Mutating an antibody against PaREP2b

The target is PaREP2b, a protein from the archaeon Pyrobaculum, and the sequence here may be one domain of it. The site is mostly helical, with adjoining loops, and the binder is an antibody Fv made of heavy (HC) and light (LC) variable domains.

Target sequence: MSVIDPRDKHRFGEDATSLIYSHASATAKKHGVELVVESDYLRINGFEARRRDGVIEVDGITAEIDDEQWEAFITLALNHFVNTQQPPRGEALRQILFAIGATPRE

Starting antibody: VH: QVQLVQSGAEVKKPGASVKVSCKASGYTFTDAIIHWVRQAPGQGLEWMGYITLLVGLPKYNEKFKGKATMTSDTSASTAYMELSSLRSDDTAVYYCARQPQPETALDYWGQGTTVTVSS VL: DIVMTQSPSTLSASVGDRVTITCKASQSISSYLAWYQQKPGKAPKLLISDASTLQSGVPSRFSGSGSGTEFTLTISSLQPDDFATYFCQQIYRQTRTFGQGTKLEIK

Structure prediction before any mutation:
Amino acid sequence: MSVIDPRDKHRFGEDATSLIYSHASATAKKHGVELVVESDYLRINGFEARRRDGVIEVDGITAEIDDEQWEAFITLALNHFVNTQQPPRGEALRQILFAIGATPRE
Amino acid sequence: QVQLVQSGAEVKKPGASVKVSCKASGYTFTDAIIHWVRQAPGQGLEWMGYITLLVGLPKYNEKFKGKATMTSDTSASTAYMELSSLRSDDTAVYYCARQPQPETALDYWGQGTTVTVSS
Amino acid sequence: DIVMTQSPSTLSASVGDRVTITCKASQSISSYLAWYQQKPGKAPKLLISDASTLQSGVPSRFSGSGSGTEFTLTISSLQPDDFATYFCQQIYRQTRTFGQGTKLEIK
């Protein structure tokens, strides 16, 4: 499986955030993808997403997302890159935001 | 032919727990969000929360935090809601309903599960 | 929370009447509003999404209008099948809220 399962939070003995980062780092390394993950910042190669005051903004699309949704966003965004070789923009971004329970706005 | 089929009626005593199921068919289960809505006898509809099915993340109406636990089993195309520490005012019909896309309404509903809490 | 207030709470009408049910939001919700119909012992049924878009299979005598904070559901000529309870719902936020309902009864 080339993708991270976001439901697999408890596979290792670290806290949930650290476990998700470990899985994301391993997946990125396996597929030659540059990854930076922070509590409010994500970069996958040239794609950037930043959360300010609980609001993510990418290409004029915004959504309110909490910490659990942010962790899921990281997982789904990386999986999208691995599966399609494209950044999650436009409709792909909107579908990822929906899948984590966020409401995208423009 | 989207369909949501819920588990049958339950009669419980105060302090017990109940787990209601909502089995989906006719669409790709993880493409949607499942909401839970309650209706006490003679009352209106009250939104309880939802669970995202691709990632399994619940979001609760603050009123029901600690009362309700929403989960899912993707392999069974089934969403669940467990109610704990039941009281008589938990007597209601509980519905599951589907949100198919961002910013959309609840287009298909389960038939409802009546939970009666009495001593 | 966005509070949804319906009026009237109960409406008595005759077959053939034109009826209007109003839903008010405590803050602007743009056009993100849905209407549901519920008959006794049955699950709610979606009638209208996005304030004015009829769901497939809903008779054209139903119409919705409004934006911002005030919305209406109109039934242009009541039929026997239309006696039910009607609920509005804001679909603006992830956390949904329903209006308290309007019971439409036969006069």

However plausible they look, all structures and binding effects here are computed, not measured. Numbering runs sequentially along each chain and follows no antibody scheme. Residues marked HC or LC are the binder's, and the rest are the target's. Each candidate is made from, and compared with, the best design so far, called the incumbent.

What is the net effect on binding of HC D31M? A predicted loss. In CDR-H1, both aspartate and methionine only graze the target's Phe98. Elsewhere, packing on Leu76 and Ala72 disappears, as does the salt bridge from HC Glu103 to Arg94. A hydrophobic side chain may be a poor fit where there is so little to bury it against.

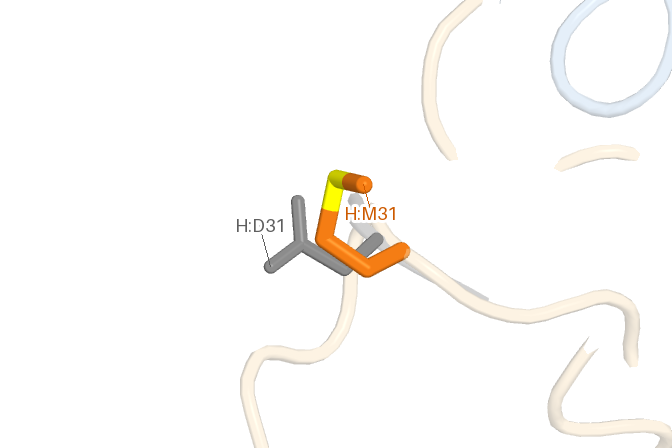
HC D31M has no target residue near enough to draw; close-ups show old side chains in gray, new ones in orange and target residues in blue. These views use one predicted model apiece and draw its polar contacts as dashes; the text goes by what most predictions agree on, which may be fewer bonds.

Does HC T52Y reduce affinity for the target? Yes, predicted affinity falls sharply. The CDR-H2 threonine sits against Ala99 and Ile100, and with tyrosine the antibody cannot be placed reliably. The ring is probably too large for the space.

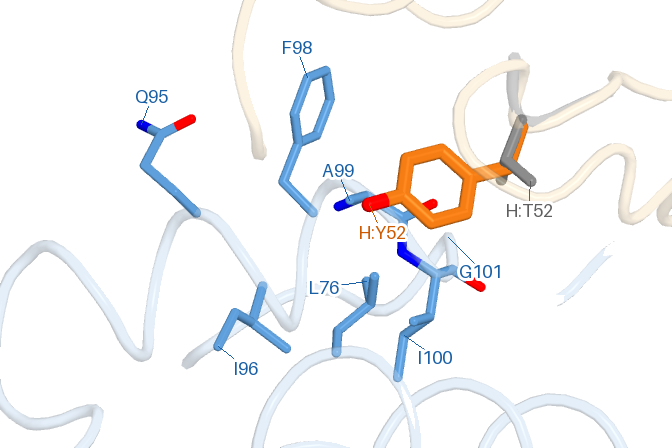
HC T52Y, laid onto the earlier design's pose, with Phe98, Ala99, Ile100 and Gly101.

At a best estimate, does LC Q94T strengthen, weaken or preserve binding? It preserves it, by this prediction. The CDR-L3 residue trades packing against Ala102 for a hydrogen bond to Thr103, apparently an even exchange. A tie leaves the incumbent in place.

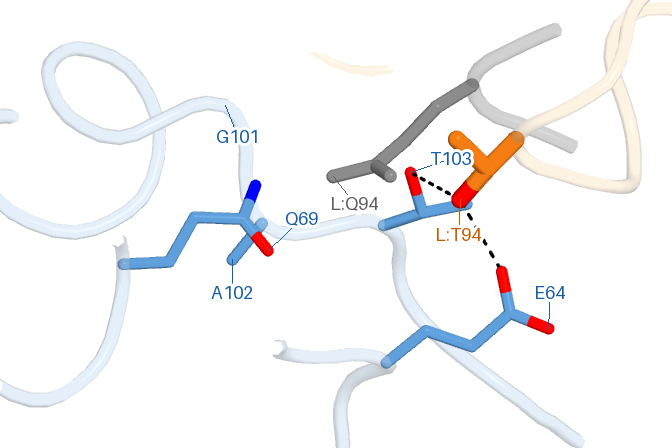
LC Q94T, with target residues including Ala102 and Thr103.

Does HC D31K raise, lower or preserve binding? Computed binding stays about level. Lysine, like aspartate, merely brushes Phe98. Since either charge is tolerated and methionine does worse, this position may simply prefer a water-friendly side chain.

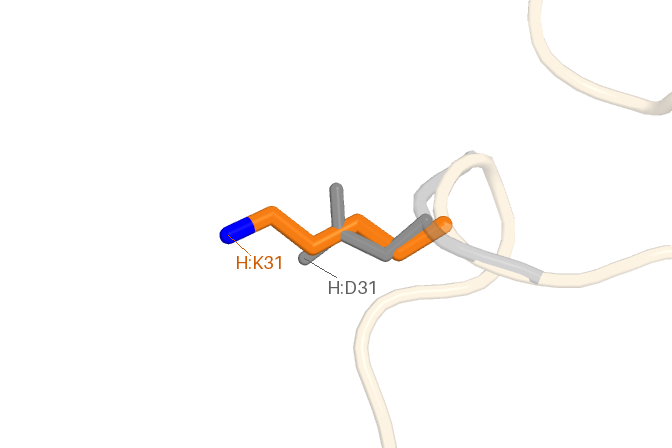
HC D31K, with no target residue close enough to draw.

What is the net effect of altering the incumbent with HC Y50S? Essentially none is predicted. Serine gives up the CDR-H2 tyrosine's packing on Gly101 and its hydrogen bond to that residue's backbone. New hydrogen bonds elsewhere, to the Ala99 backbone and to Arg105, may compensate, or the tyrosine may contribute little.

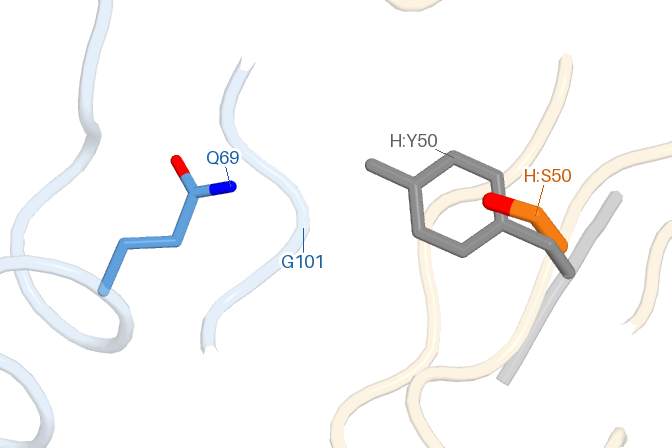
HC Y50S, with the target's Gln69 and Gly101.

Does HC L54Q reduce affinity? No, modelled affinity increases, and this candidate becomes the incumbent. In CDR-H2, glutamine keeps leucine's contact with Ala99 but leaves Leu76. HC Tyr50 gains a hydrogen bond to Gln69 and HC Thr52 gains one to the Ala99 backbone, while the Ala72 contact and Arg94 salt bridge go. The polar side chain may let the loop settle into a better position for hydrogen bonding.

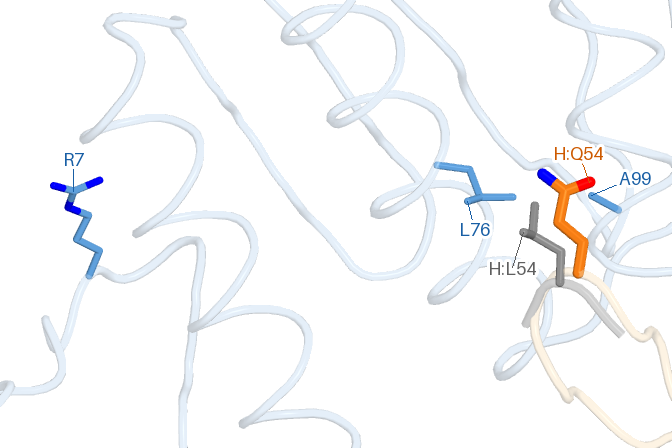
HC L54Q, with the target's Arg7, Leu76 and Ala99.

Is HC P102R expected to strengthen, weaken or preserve binding? It strengthens it greatly, by this prediction, and is carried forward. The CDR-H3 proline rests against Phe98 and Pro104, whereas arginine forms a salt bridge with Glu91. HC Gln101 now lies against Phe98, although HC Glu103 loses its hold on Thr103 and Arg105. Reaching the acidic Glu91 plausibly drives the gain, and removing a rigid proline may also help.

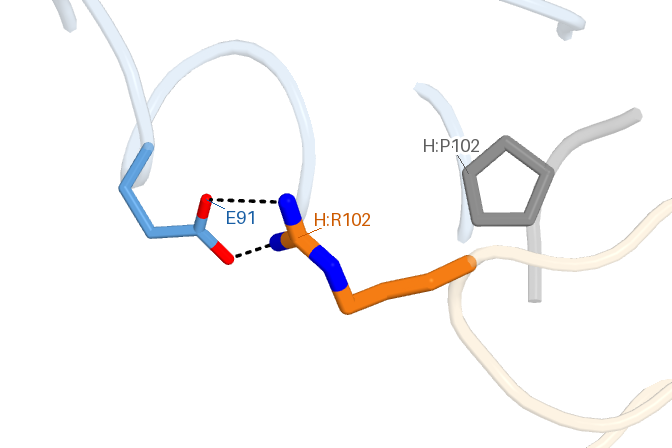
HC P102R and the target's Glu91, with the old binder laid onto the new pose.

Does HC Q101E raise, lower or preserve binding? It is predicted to preserve it, so the incumbent stays. Both side chains lie against Phe98 from CDR-H3, suggesting that their shared shape matters more than charge. Some packing elsewhere on Phe98 and Arg105 is lost at no evident cost.

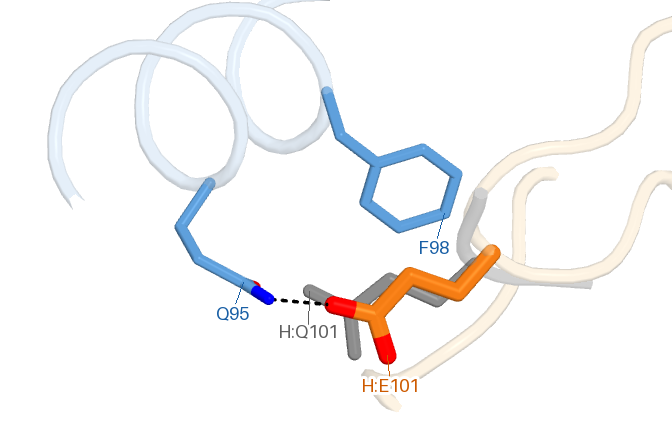
HC Q101E, with the target's Gln95 and Phe98.

What is the net effect on binding of HC Y50T? No real change is predicted. Threonine loses the tyrosine's hydrogen bonds to Gln69 and the Gly101 backbone, and makes no lasting contact of its own. Together with the serine result, this suggests that the tyrosine is dispensable despite looking well connected.

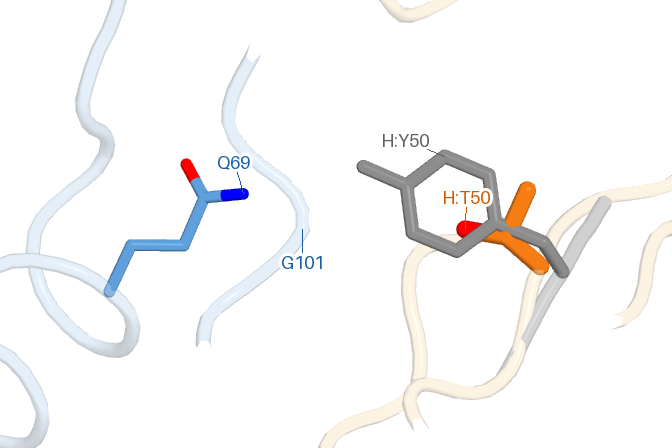
HC Y50T, with the target's Gln69 and Gly101.

Does HC A32R reduce affinity? Yes, computed affinity decreases. The CDR-H1 alanine scarcely reaches Phe98, and arginine finds no stable partner. Although contacts form elsewhere, neighboring HC Ile33 comes off Phe98, and HC Thr52 and HC Val55 lose interactions with Ala99. The longer side chain may disturb the surrounding loops.

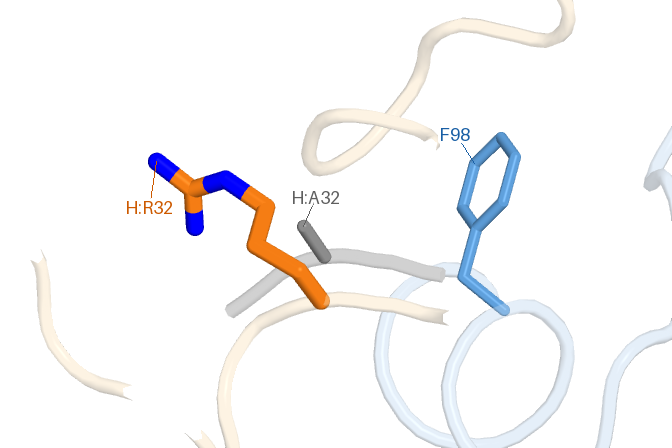
HC A32R, with the target's Phe98.

What is the best estimate for HC A32W: stronger, weaker or unchanged binding? Weaker, by this prediction. Tryptophan also fails to engage the target, and the same interactions with Phe98 and Ala99 vanish. When such different side chains cause the same losses, bulk is the likely reason.

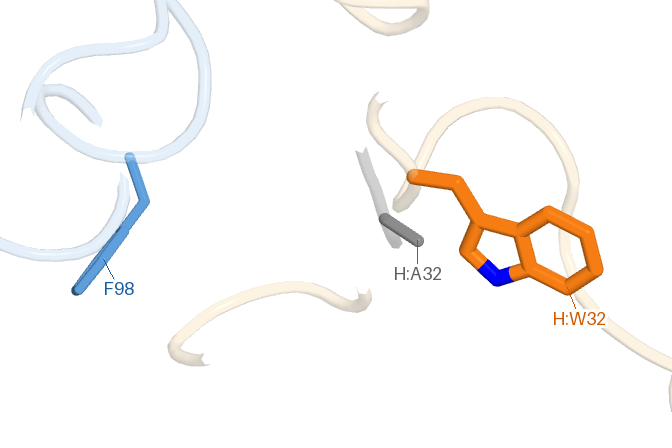
HC A32W, with the target's Phe98.

Does HC T52L raise, lower or preserve binding? It lowers predicted binding severely. In the incumbent, threonine hydrogen-bonds to the Ala99 backbone and nestles against Ala99 and Ile100. Leucine is larger and has no hydroxyl, and no trustworthy complex emerges. Since tyrosine fails too, a small side chain seems necessary.

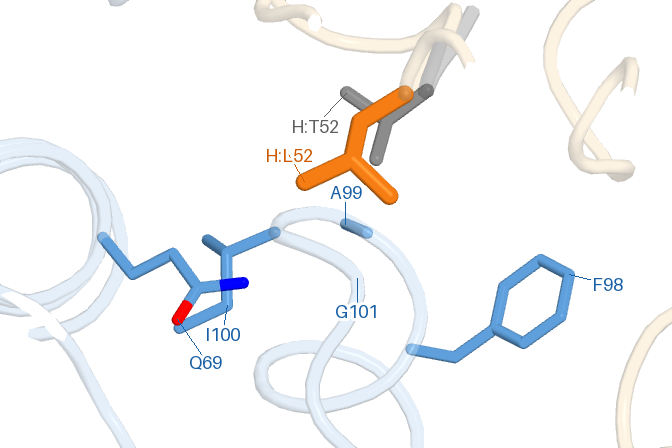
HC T52L, laid onto the earlier design's pose, with Phe98, Ala99, Ile100 and Gly101.

What is the net effect of LC R93W? A loss in modelled binding. The CDR-L3 arginine forms a salt bridge with Glu64. Tryptophan spreads over Thr62, Ala63, Glu64 and Arg105, and its backbone hydrogen-bonds to Thr103. The broader contact apparently cannot make up for the lost charge pairing.

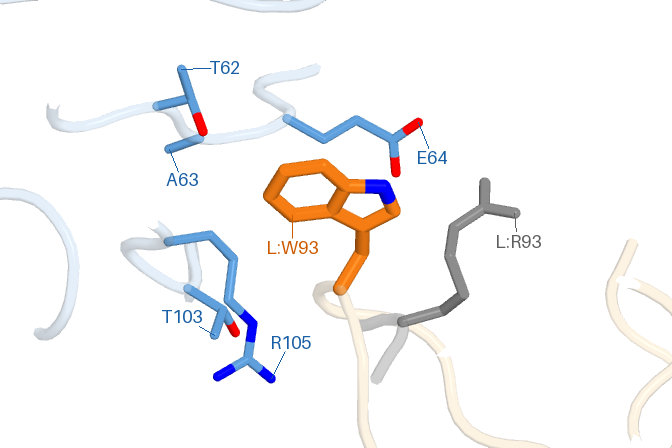
LC R93W, with the target's Thr62, Ala63, Glu64, Thr103 and Arg105.

Does HC L57V reduce affinity? Yes, affinity is predicted to drop. The CDR-H2 leucine lies across Glu68 and Gln69, while valine touches only Glu68. The shorter side chain probably lacks the reach to cover this stretch of helix.

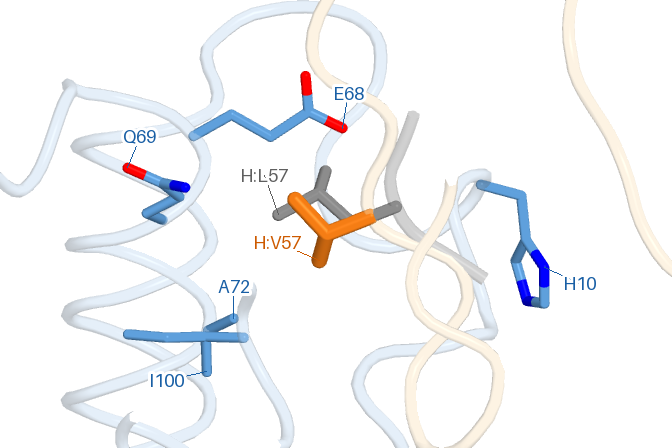
HC L57V, with target residues including Glu68, Gln69 and Ala72.

Would HC R102H strengthen, weaken or preserve binding? It preserves it, by the computed estimate, and arginine stays. Histidine replaces the salt bridge to Glu91 with a hydrogen bond to the same residue. A polar link to Glu91 may therefore be enough, without a full positive charge.

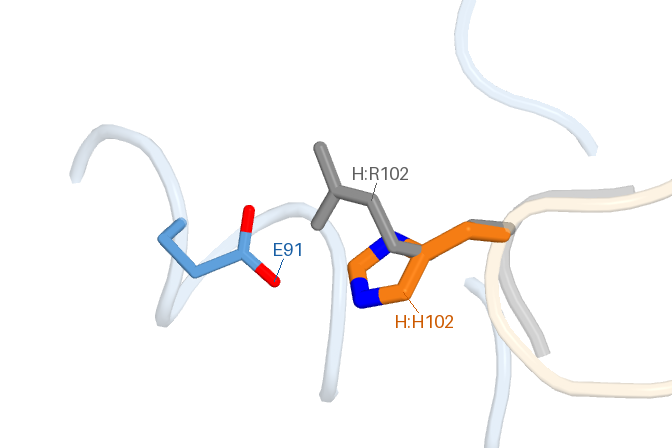
HC R102H, with the target's Glu91.

Does HC I33Y raise, lower or preserve binding? It raises predicted binding, giving a new incumbent. The CDR-H1 isoleucine touches only Phe98, but tyrosine lies against Phe98 and Gly101 and hydrogen-bonds to the backbone of each. Other contacts shift, with the LC gaining hydrogen bonds to Arg105 and Glu64 while HC Tyr50 loses its bond to Gln69. A ring tipped with a hydroxyl seems to suit this spot, where a helix gives way to a loop and backbone groups are available.

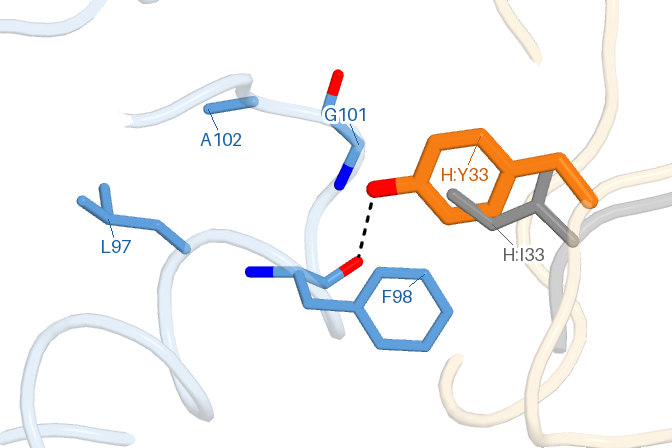
HC I33Y, with the target's Leu97, Phe98, Gly101 and Ala102.

What is the net effect on binding of HC V55I? Little or none is predicted, so valine stays. In CDR-H2, isoleucine keeps the contacts with Pro6 and Ala99 and adds Ile100. The contacts do not explain why the extra packing brings no gain.

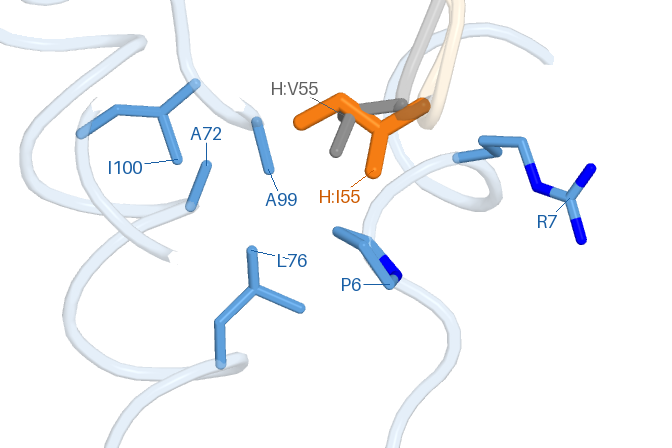
HC V55I, with target residues including Pro6, Ala99 and Ile100.

The best design overall carries the mutations HC I33Y, HC L54Q and HC P102R. It is predicted to bind far better than the starting antibody, and its interface is modelled with confidence.

Final antibody: VH: QVQLVQSGAEVKKPGASVKVSCKASGYTFTDAYIHWVRQAPGQGLEWMGYITLQVGLPKYNEKFKGKATMTSDTSASTAYMELSSLRSDDTAVYYCARQPQRETALDYWGQGTTVTVSS VL: DIVMTQSPSTLSASVGDRVTITCKASQSISSYLAWYQQKPGKAPKLLISDASTLQSGVPSRFSGSGSGTEFTLTISSLQPDDFATYFCQQIYRQTRTFGQGTKLEIK

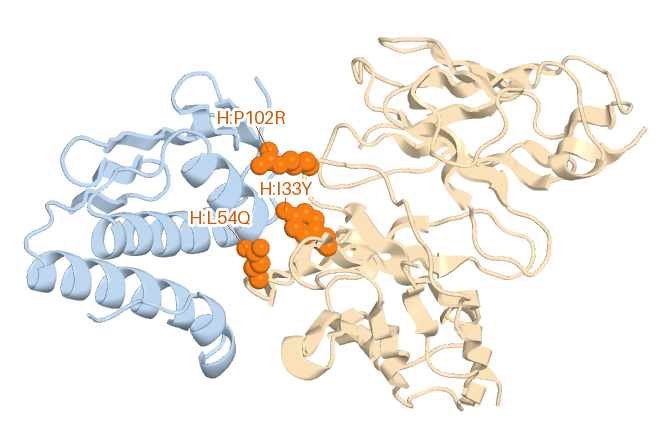
The whole final complex, with the target pale blue, the binder pale orange and the mutated side chains as orange spheres.

What does PaREP2b want from a binder? The predictions favor a close fit around the target's Phe98 to Gly101, combining packing with hydrogen bonds to its backbone. That means tyrosine at HC 33, a small threonine at HC 52 and glutamine over leucine at HC 54. Around this center, they favor arginine or histidine at HC 102 for Glu91, arginine at LC 93 for Glu64, and leucine's reach at HC 57 for Glu68 and Gln69. HC 50, HC 55, HC 101 and LC 94 tolerate the replacements tried.

The predictions argue most strongly against bulk at HC 52. They also disfavor large side chains at HC 32, methionine at HC 31, a shorter side chain at HC 57, and trading the Glu64 salt bridge for broader packing.